A leucine on a loop, just past the end of a β-strand, is the most distinctive residue of this site on a bifunctional nuclease family protein from a Dehalococcoidia bacterium. The binder is an 83-residue miniprotein. Every structure and effect described here is a prediction, and none rests on a binding measurement.

Target sequence: MVEMVVEGVGTTLEGTGYVVTLREKGGHARFPIAVGFAEARAIKTALRRDPWPQPHDLILALLKNFDAVLTQVEIRTLAGGVCQAYLCIYWKGRWLEVGCRPSDGIALALRSGCPIMAAEDVLAKAGWVLSCIGSARPAPPADDESLALFREFINSLNLDEPDRPARP

Starting binder sequence: SPDEERRRRLLRQLLVVVEEDDDDPDNFTVQLFHPPVKSKKAAERLEELRMRIYNLIKEKGRKGALEDVEEVKKEAAEVPLNQ

Computed backbone of the complex, before any changes:
Amino acid sequence: MVEMVVEGVGTTLEGTGYVVTLREKGGHARFPIAVGFAEARAIKTALRRDPWPQPHDLILALLKNFDAVLTQVEIRTLAGGVCQAYLCIYWKGRWLEVGCRPSDGIALALRSGCPIMAAEDVLAKAGWVLSCIGSARPAPPADDESLALFREFINSLNLDEPDRPARP
Amino acid sequence: SPDEERRRRLLRQLLVVVEEDDDDPDNFTVQLFHPPVKSKKAAERLEELRMRIYNLIKEKGRKGALEDVEEVKKEAAEVPLNQ
Repeated sequence: MVEMVVEGVGTTLEGTGYVVTLREKGGHARFPIAVGFAEARAIKTALRRDPWPQPHDLILALLKNFDAVLTQVEIRTLAGGVCQAYLCIYWKGRWLEVGCRPSDGIALALRSGCPIMAAEDVLAKAGWVLSCIGSARPAPPADDESLALFREFINSLNLDEPDRPARP
Repeated sequence: SPDEERRRRLLRQLLVVVEEDDDDPDNFTVQLFHPPVKSKKAAERLEELRMRIYNLIKEKGRKGALEDVEEVKKEAAEVPLNQ
């Protein structure tokens, strides 16, 4: 597990997709996560410490009222190269894990001040977008032949190879 | 041809992300996401490409730079990723 910081929220050049950038703390490796508008807004408002409440504030208030502590958020790769977040919660002397979208895990971590951790296999795929559970996907770069359809681009990846970089 | 297939894979794997300041759209950053590169020479070429994209957007705006950035991305397809 490697600690990450949220570097920022940006858009694709066309302005049609939203991307959250995570960076390895004390390093240079960057990991983009495609997200939707609402997810990007929830993360950006947390970064700016905007007082307008989001559903993530309610979740943390519930945890607090049940004496549950969010200790860290972990981003892991699932089978097929999809990434998911896990909320690591200490409650009544037990360690619990709750799966969620990476965008929600990030939004919660930013509001609670807990670390964001990434599995090393997530970082090994740095440099291109991994599919995330419940996240919007960015449009792929245009093929230089201009005949590639979005579906064809995604489905043209070799299924006999691991989808480690979503790009090969 | 293997070289052309490799270039097409690179083009499909490049992601250009722009982050603008909420108060000043002329204050922005550009990130270029690409597959891992092993060569310092390839990393320097990709950093030069990122700066060219930044300058195109600064000069022409995001919409005005779209076609020029596609030409820059085609040049990125010639960057050897495993060199």

That leucine is the target's L13. In the starting design it is surrounded by binder residues V16 on the first strand, I57 on the second helix, and R62, L66 and V69 on the third. The first strand also pairs with the target, through backbone hydrogen bonds from V16 to target L13 and from V18 to target T11. Nearby, the binder's F33 rests against target P32, and its D22 forms salt bridges with target K44 and R48. Each trial mutates the working design, which is the best design so far.

## Trial 1: E19D

The binder mutation E19D ranks worse than the starting design. On the first strand, glutamate lies against target G8 and V9, whereas aspartate, shorter by one methylene, makes no lasting contact. The binder shifts, and its V16 loses both its backbone bond and its packing with target L13. The disturbed strand pairing may explain the result, and the starting design stays.

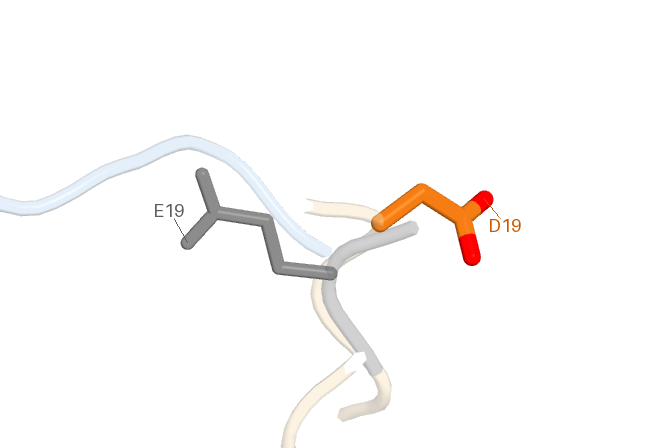
E19D with the old binder laid onto the new pose, the old side chain gray and the new one orange; target residues, blue in these close-ups, are too distant to be drawn here. These views use one predicted model apiece and draw its polar contacts as dashes; the text goes by what most predictions agree on, which may be fewer bonds.

## Trial 2: V69A

V69A, in the binder's third helix, leaves the score about level. Valine touches target L13, but the smaller alanine no longer does so consistently. As the pose shifts, binder Q31 loses its hydrogen bond to target T21, while binder L15 finds target P32. These changes may offset one another. The mutation is not kept.

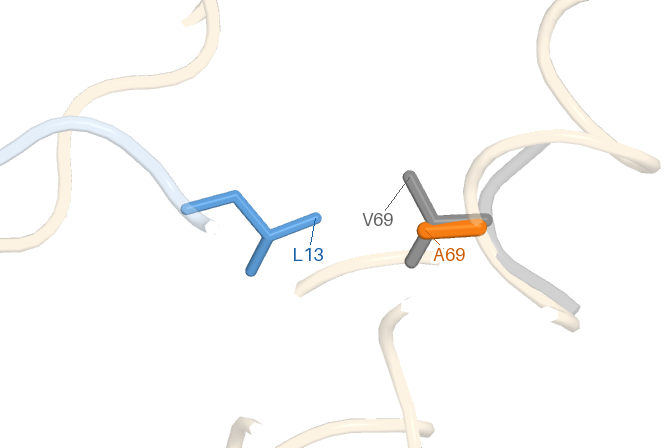
V69A beside target L13.

## Trial 3: R12Q

With R12Q, predicted binding is essentially unchanged. Neither arginine nor glutamine at this position in the binder's first helix holds on to the target, so the positive charge appears dispensable. The pose moves and binder L15 meets target V129, but the working design remains the same.

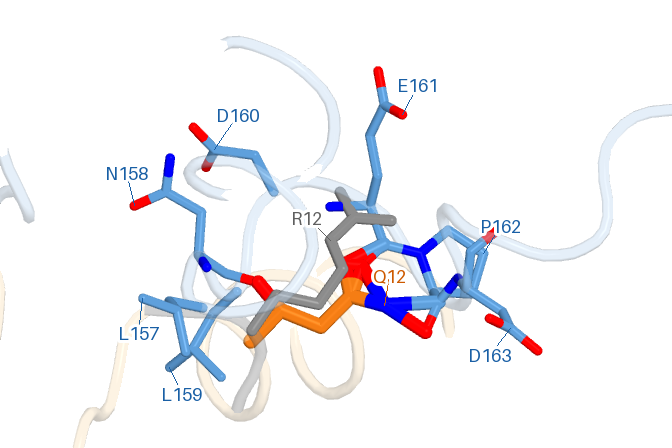
R12Q with target residues L157 through D163.

## Trial 4: R12E and A43Q

The pair R12E and A43Q ranks about the same as the working design. These positions, in the binder's first and second helices, have no persistent target contact before or after. In a shifted pose, the binder picks up packing against target F150, F153 and I154, while its R62 stops packing against target L13. The exchange brings no evident advantage, and neither mutation is retained.

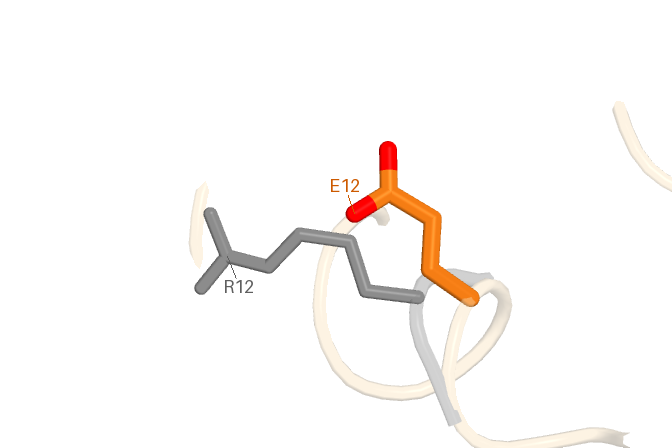
R12E with the old binder laid onto the new pose and no target residue near enough to draw.

## Trial 5: D22N

D22N is predicted neither to strengthen nor to weaken binding appreciably. The aspartate, on a binder loop, forms salt bridges with target K44 and R48. Asparagine has a similar shape without the charge, and it hydrogen-bonds to K44 while lying against R48. A neutral polar group thus seems an adequate partner for this basic patch. The working design keeps D22.

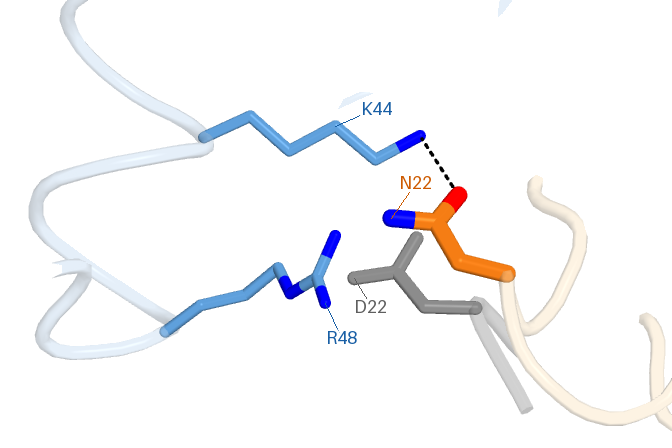
D22N with target K44 and R48, the old binder laid onto the new pose.

## Trial 6: F33P

Replacing the binder's F33 with proline makes little difference to the ranking. Both residues pack against target P32 from the second strand. Proline usually suits strands poorly, but its nonpolar ring may supply enough of the contact that phenylalanine provides. F33P is not adopted.

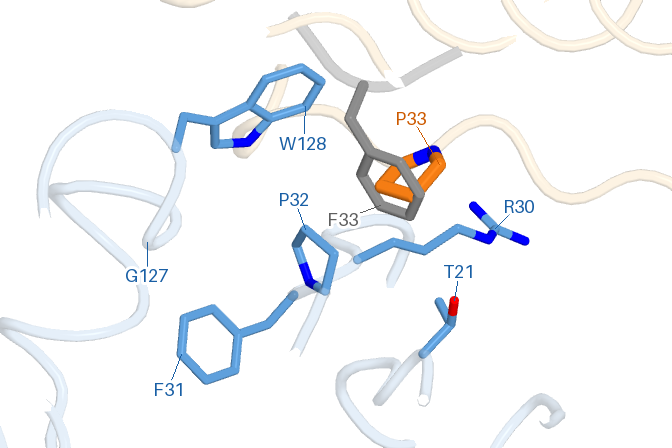
F33P near target T21, R30, F31 and P32.

## Trial 7: V18T and F33Q

Together, V18T and F33Q are predicted to weaken binding greatly. In the working design, binder V18 makes a backbone bond to target T11 and F33 covers target P32. The variant has no reliable pose, so its contacts cannot be described. Both mutations put a polar side chain in place of a nonpolar one on a strand, and either could be responsible. Both are discarded.

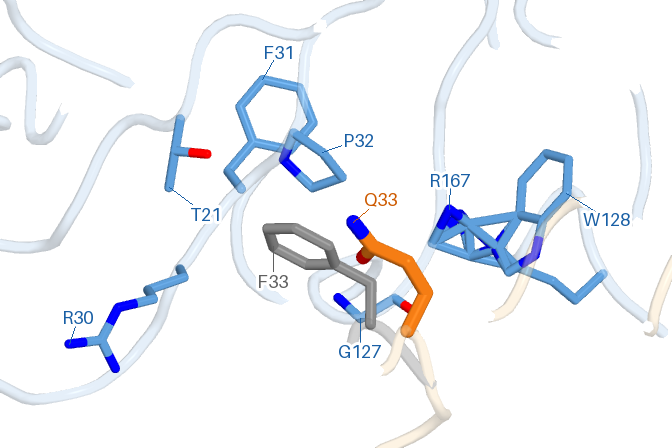
F33Q near target T21, R30, F31 and P32, with the variant laid onto the earlier design's pose.

## Trial 8: L11V and P35E

L11V with P35E scores on a par with the working design. Neither binder position has a steady target contact beforehand. Afterwards, V11 in the first helix makes a backbone hydrogen bond to target R151, and E35 in a loop rests against target L147 and F150. Added contacts outside the main site do not necessarily improve a design, and the pair is left behind.

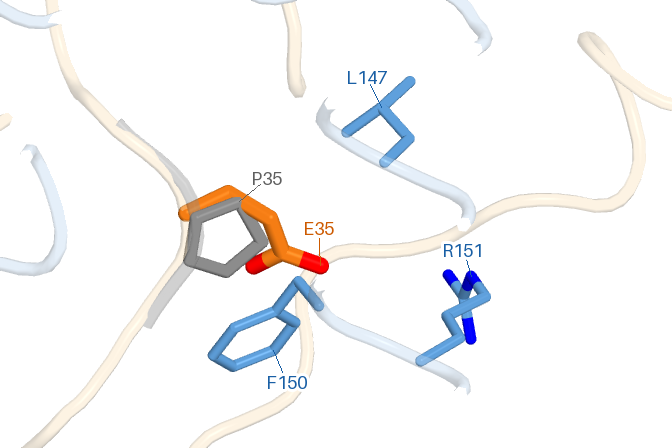
P35E with target L147, F150 and R151, the old binder laid onto the new pose.

## Trial 9: Q13I and V16H

The variant carrying Q13I and V16H is inferior by the score. Binder Q13, in the first helix, has no regular target partner, whereas V16 both hydrogen-bonds to target L13 and packs against it. No dependable pose emerges for the variant. A larger, polar histidine might fit poorly beside the leucine, but its effect cannot be separated from that of Q13I. Neither is kept.

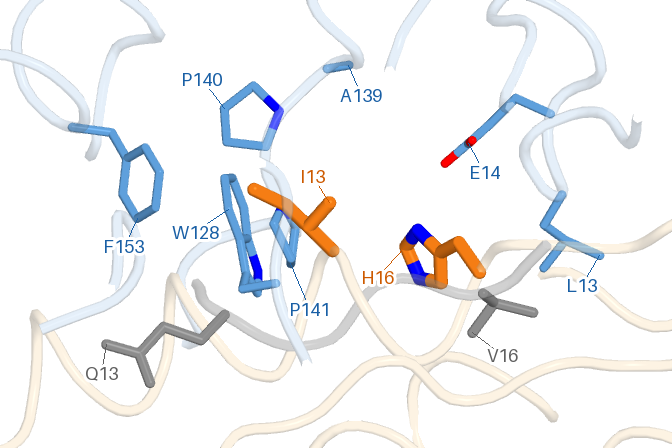
V16H and Q13I near target L13, E14 and W128, with the variant laid onto the earlier design's pose.

## Trial 10: E78D and P80L

The variant carrying E78D and P80L is superior by the score. Both positions lie near the end of the binder's third helix, and neither engages the target before or after. The pose shifts, with binder V16 losing its packing on target L13 and binder Q31 its hydrogen bond to target T21, so the contacts do not explain the gain. Removing a proline may steady the helix, though this is untested. Both mutations enter the working design.

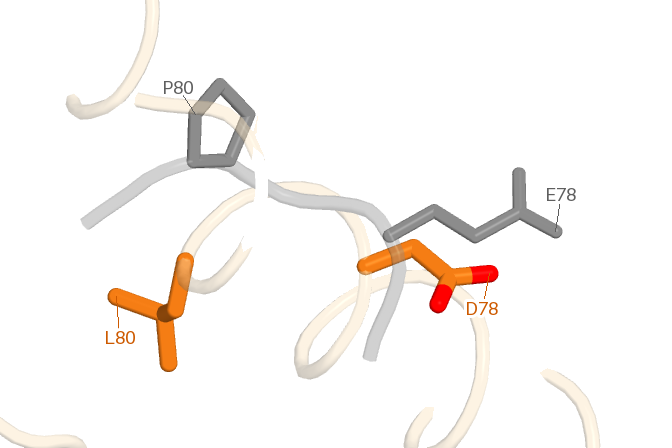
E78D and P80L, with no target residue close enough to draw.

## Trial 11: V17R and F33M

Combining V17R with F33M ranks far worse. In the working design, binder V17 sits against target G10 and V19, and F33 spans target T21, R30 and P32. The variant cannot be placed with confidence. A long, charged arginine seems ill suited to the close nonpolar fit of V17, although exchanging the aromatic ring for a flexible methionine may also matter. The pair is dropped.

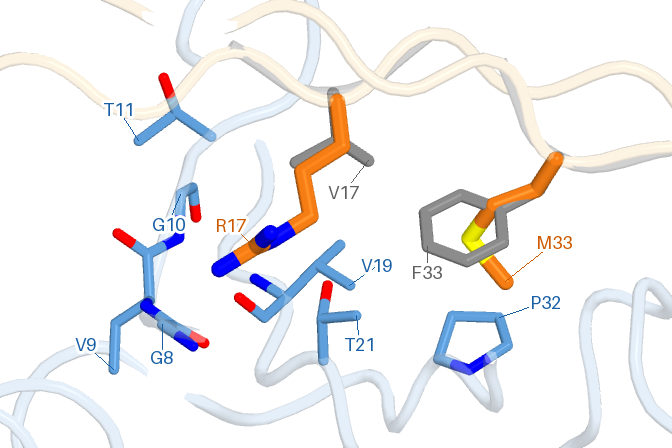
V17R and F33M near target G10, V19, T21 and P32, with the variant laid onto the earlier design's pose.

## Trial 12: E19D and V69A

Made together, E19D and V69A are predicted to strengthen binding. On the binder's first strand, glutamate lies against target G8 and V9, and aspartate now lies against V9 and G10. Alanine keeps the valine's contact with target L13. Binder V16 regains its packing on that leucine as I57 and R62 give up theirs, and binder Q31 hydrogen-bonds to target E7 and T21.

In the starting design, E19D alone ranks worse and V69A alone is neutral. The shorter side chains may fit better as a pair, or they may depend on the mutations from trial 10. Both are carried forward.

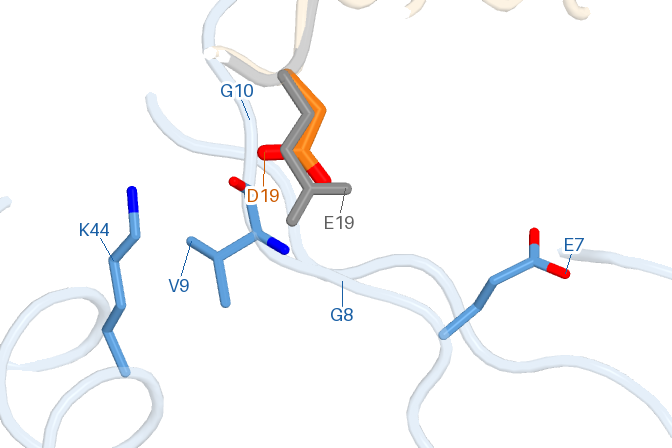
E19D beside target E7, G8, V9, G10 and K44.

## Trial 13: F33S and K73E

F33S with K73E is markedly inferior by the score. Binder F33 covers target T21, R30, F31 and P32, of which serine reaches only P32. In the third helix, K73 grazes target L13, and glutamate loses that contact. The binder shifts, and its A69 and E70 leave L13 as V18 and I57 meet it. The lost aromatic surface is a plausible cause, as is added negative charge near target E14. The working design is unchanged.

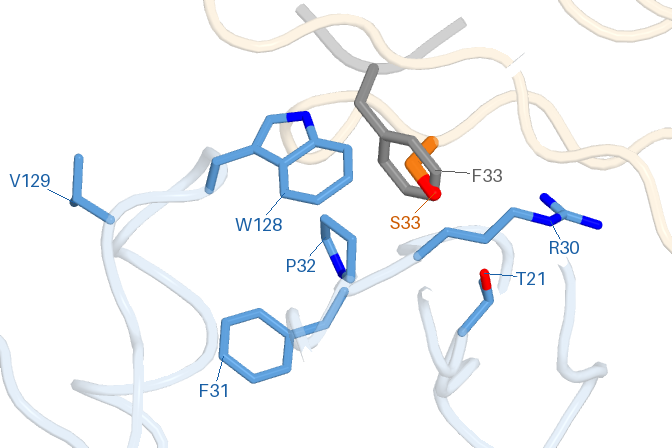
F33S near target T21, R30, F31, P32 and W128.

## Trial 14: L81A

The ranking hardly moves with L81A. This position at the end of the binder's third helix stays off the target with either side chain. Elsewhere, binder Q31 parts from target T21 and binder D19 from target V9, which suggests that neither contact is essential. L81 remains.

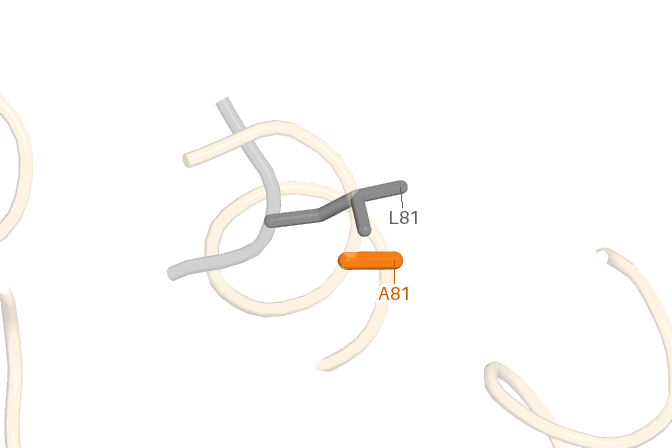
L81A, with no target residue within drawing distance.

## Trial 15: V16Y

V16Y is predicted to weaken binding. Like valine, tyrosine on the binder's first strand makes the backbone bond to target L13 and packs against it. However, binder E70 loses its contact with the same leucine. The bulky ring may crowd the residues gathered there, so a compact side chain appears preferable. Valine stays.

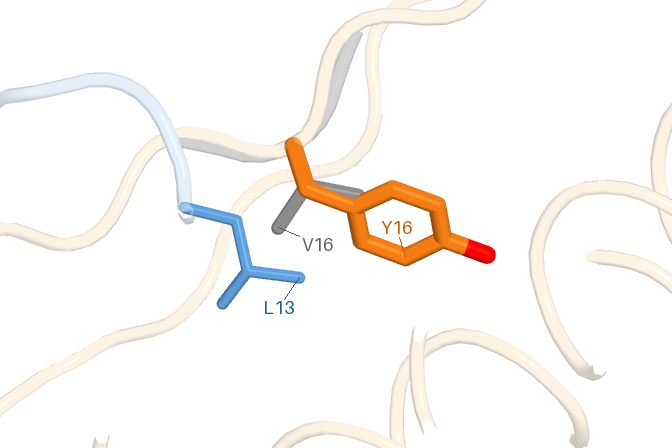
V16Y beside target L13.

## Trial 16: E70I

E70I ranks better than the working design. The glutamate in the binder's third helix packs against target L13 but also places a negative charge near target E14. Isoleucine only brushes these residues, and binder K73 now forms a salt bridge with E14. Binder L15 also reaches target V19, while binder L66 leaves E14. The benefit probably comes from replacing repulsion with attraction, since isoleucine itself contributes little packing. E70I joins the working design.

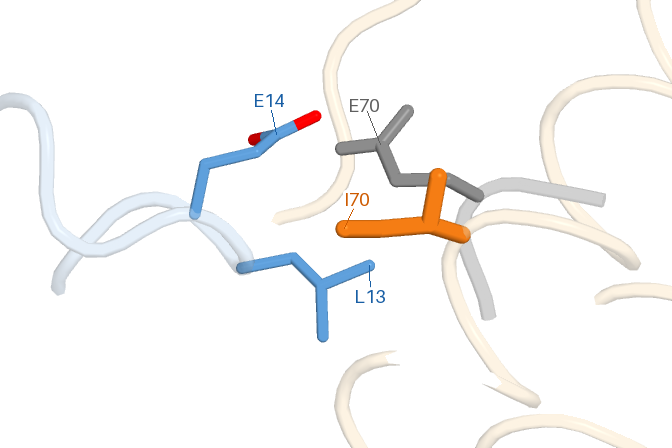
E70I beside target L13 and E14.

## Trial 17: V18E

By the score, V18E is inferior. The backbone bond from this binder position to target T11 survives, but the pose shifts. The contacts offer no clear explanation, though glutamate favors strands less than β-branched valine does and may support the pairing less well. The mutation is not kept.

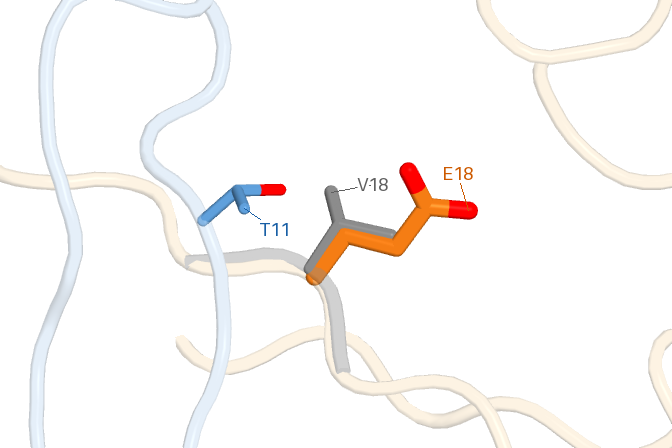
V18E with target T11, the old binder laid onto the new pose.

## Trial 18: E20D and A69N

A large weakening of binding is predicted for E20D with A69N. Binder position 20, on the first strand, only grazes target K44 with either acid. Asparagine at 69 still touches target L13, but brings a polar amide to a nonpolar contact. Binder L15 also loses target V19 and P32, and binder D19 loses target V9. The amide is a reasonable suspect, but the mutations are not tested separately, and both are discarded.

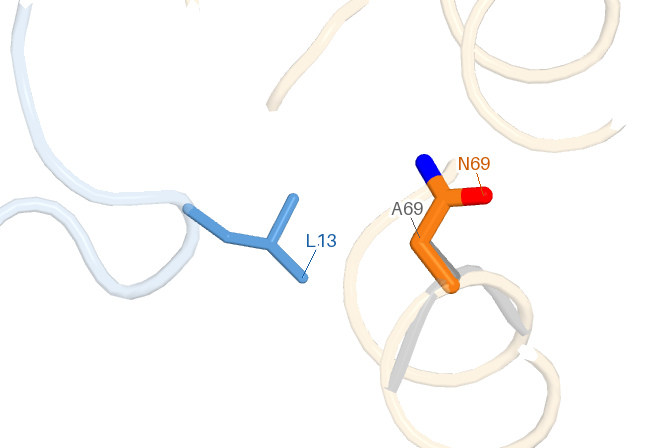
A69N with target L13, the old binder laid onto the new pose.

## What the target wants from a binder

The best design is the one from trial 16, carrying E19D, V69A, E70I, E78D and P80L. It ranks far better than the start, and its interface is predicted with confidence.

Final binder sequence: SPDEERRRRLLRQLLVVVDEDDDDPDNFTVQLFHPPVKSKKAAERLEELRMRIYNLIKEKGRKGALEDAIEVKKEAADVLLNQ

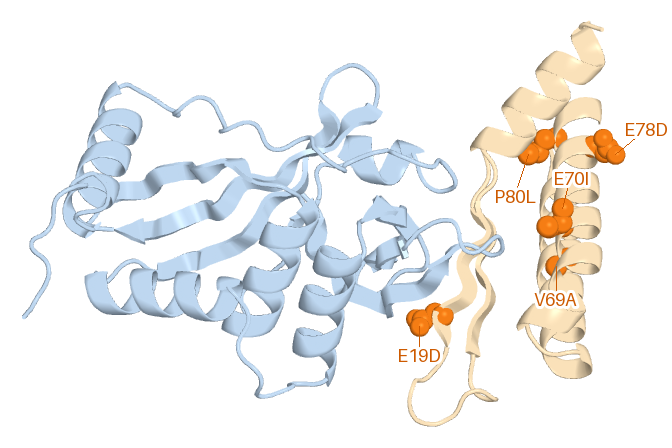
The final complex, with the target pale blue, the binder pale orange and the side chains that differ from the start as orange spheres.

The predictions favor a binder strand that pairs with target T11 and L13 through the backbones of V18 and V16, with compact, nonpolar valines at positions 16 to 18. Tyrosine at 16 and glutamate at 18 each rank worse despite keeping those bonds. Binder L15 and V17 add nonpolar packing on target V19, and R62 hydrogen-bonds to target T11 and T12.

Around target L13, the favored side chains are nonpolar: binder V16, L66 and A69. Beside target E14, the predictions favor an uncharged residue at binder position 70, with lysine at 73 available for a salt bridge. The target's K44 and R48 accept either aspartate or asparagine at binder position 22. Over target P32, phenylalanine at 33 gives broad coverage, and proline is tolerated in the starting design.

Variants with glutamine, methionine or serine at binder position 33, arginine at 17 or asparagine at 69 all rank far worse. These are best avoided, although each comes with a second mutation that may share the blame. Finally, aspartate at 19 is favored only alongside A69, D78 and L80, so a mutation needs to be judged in the design that will carry it.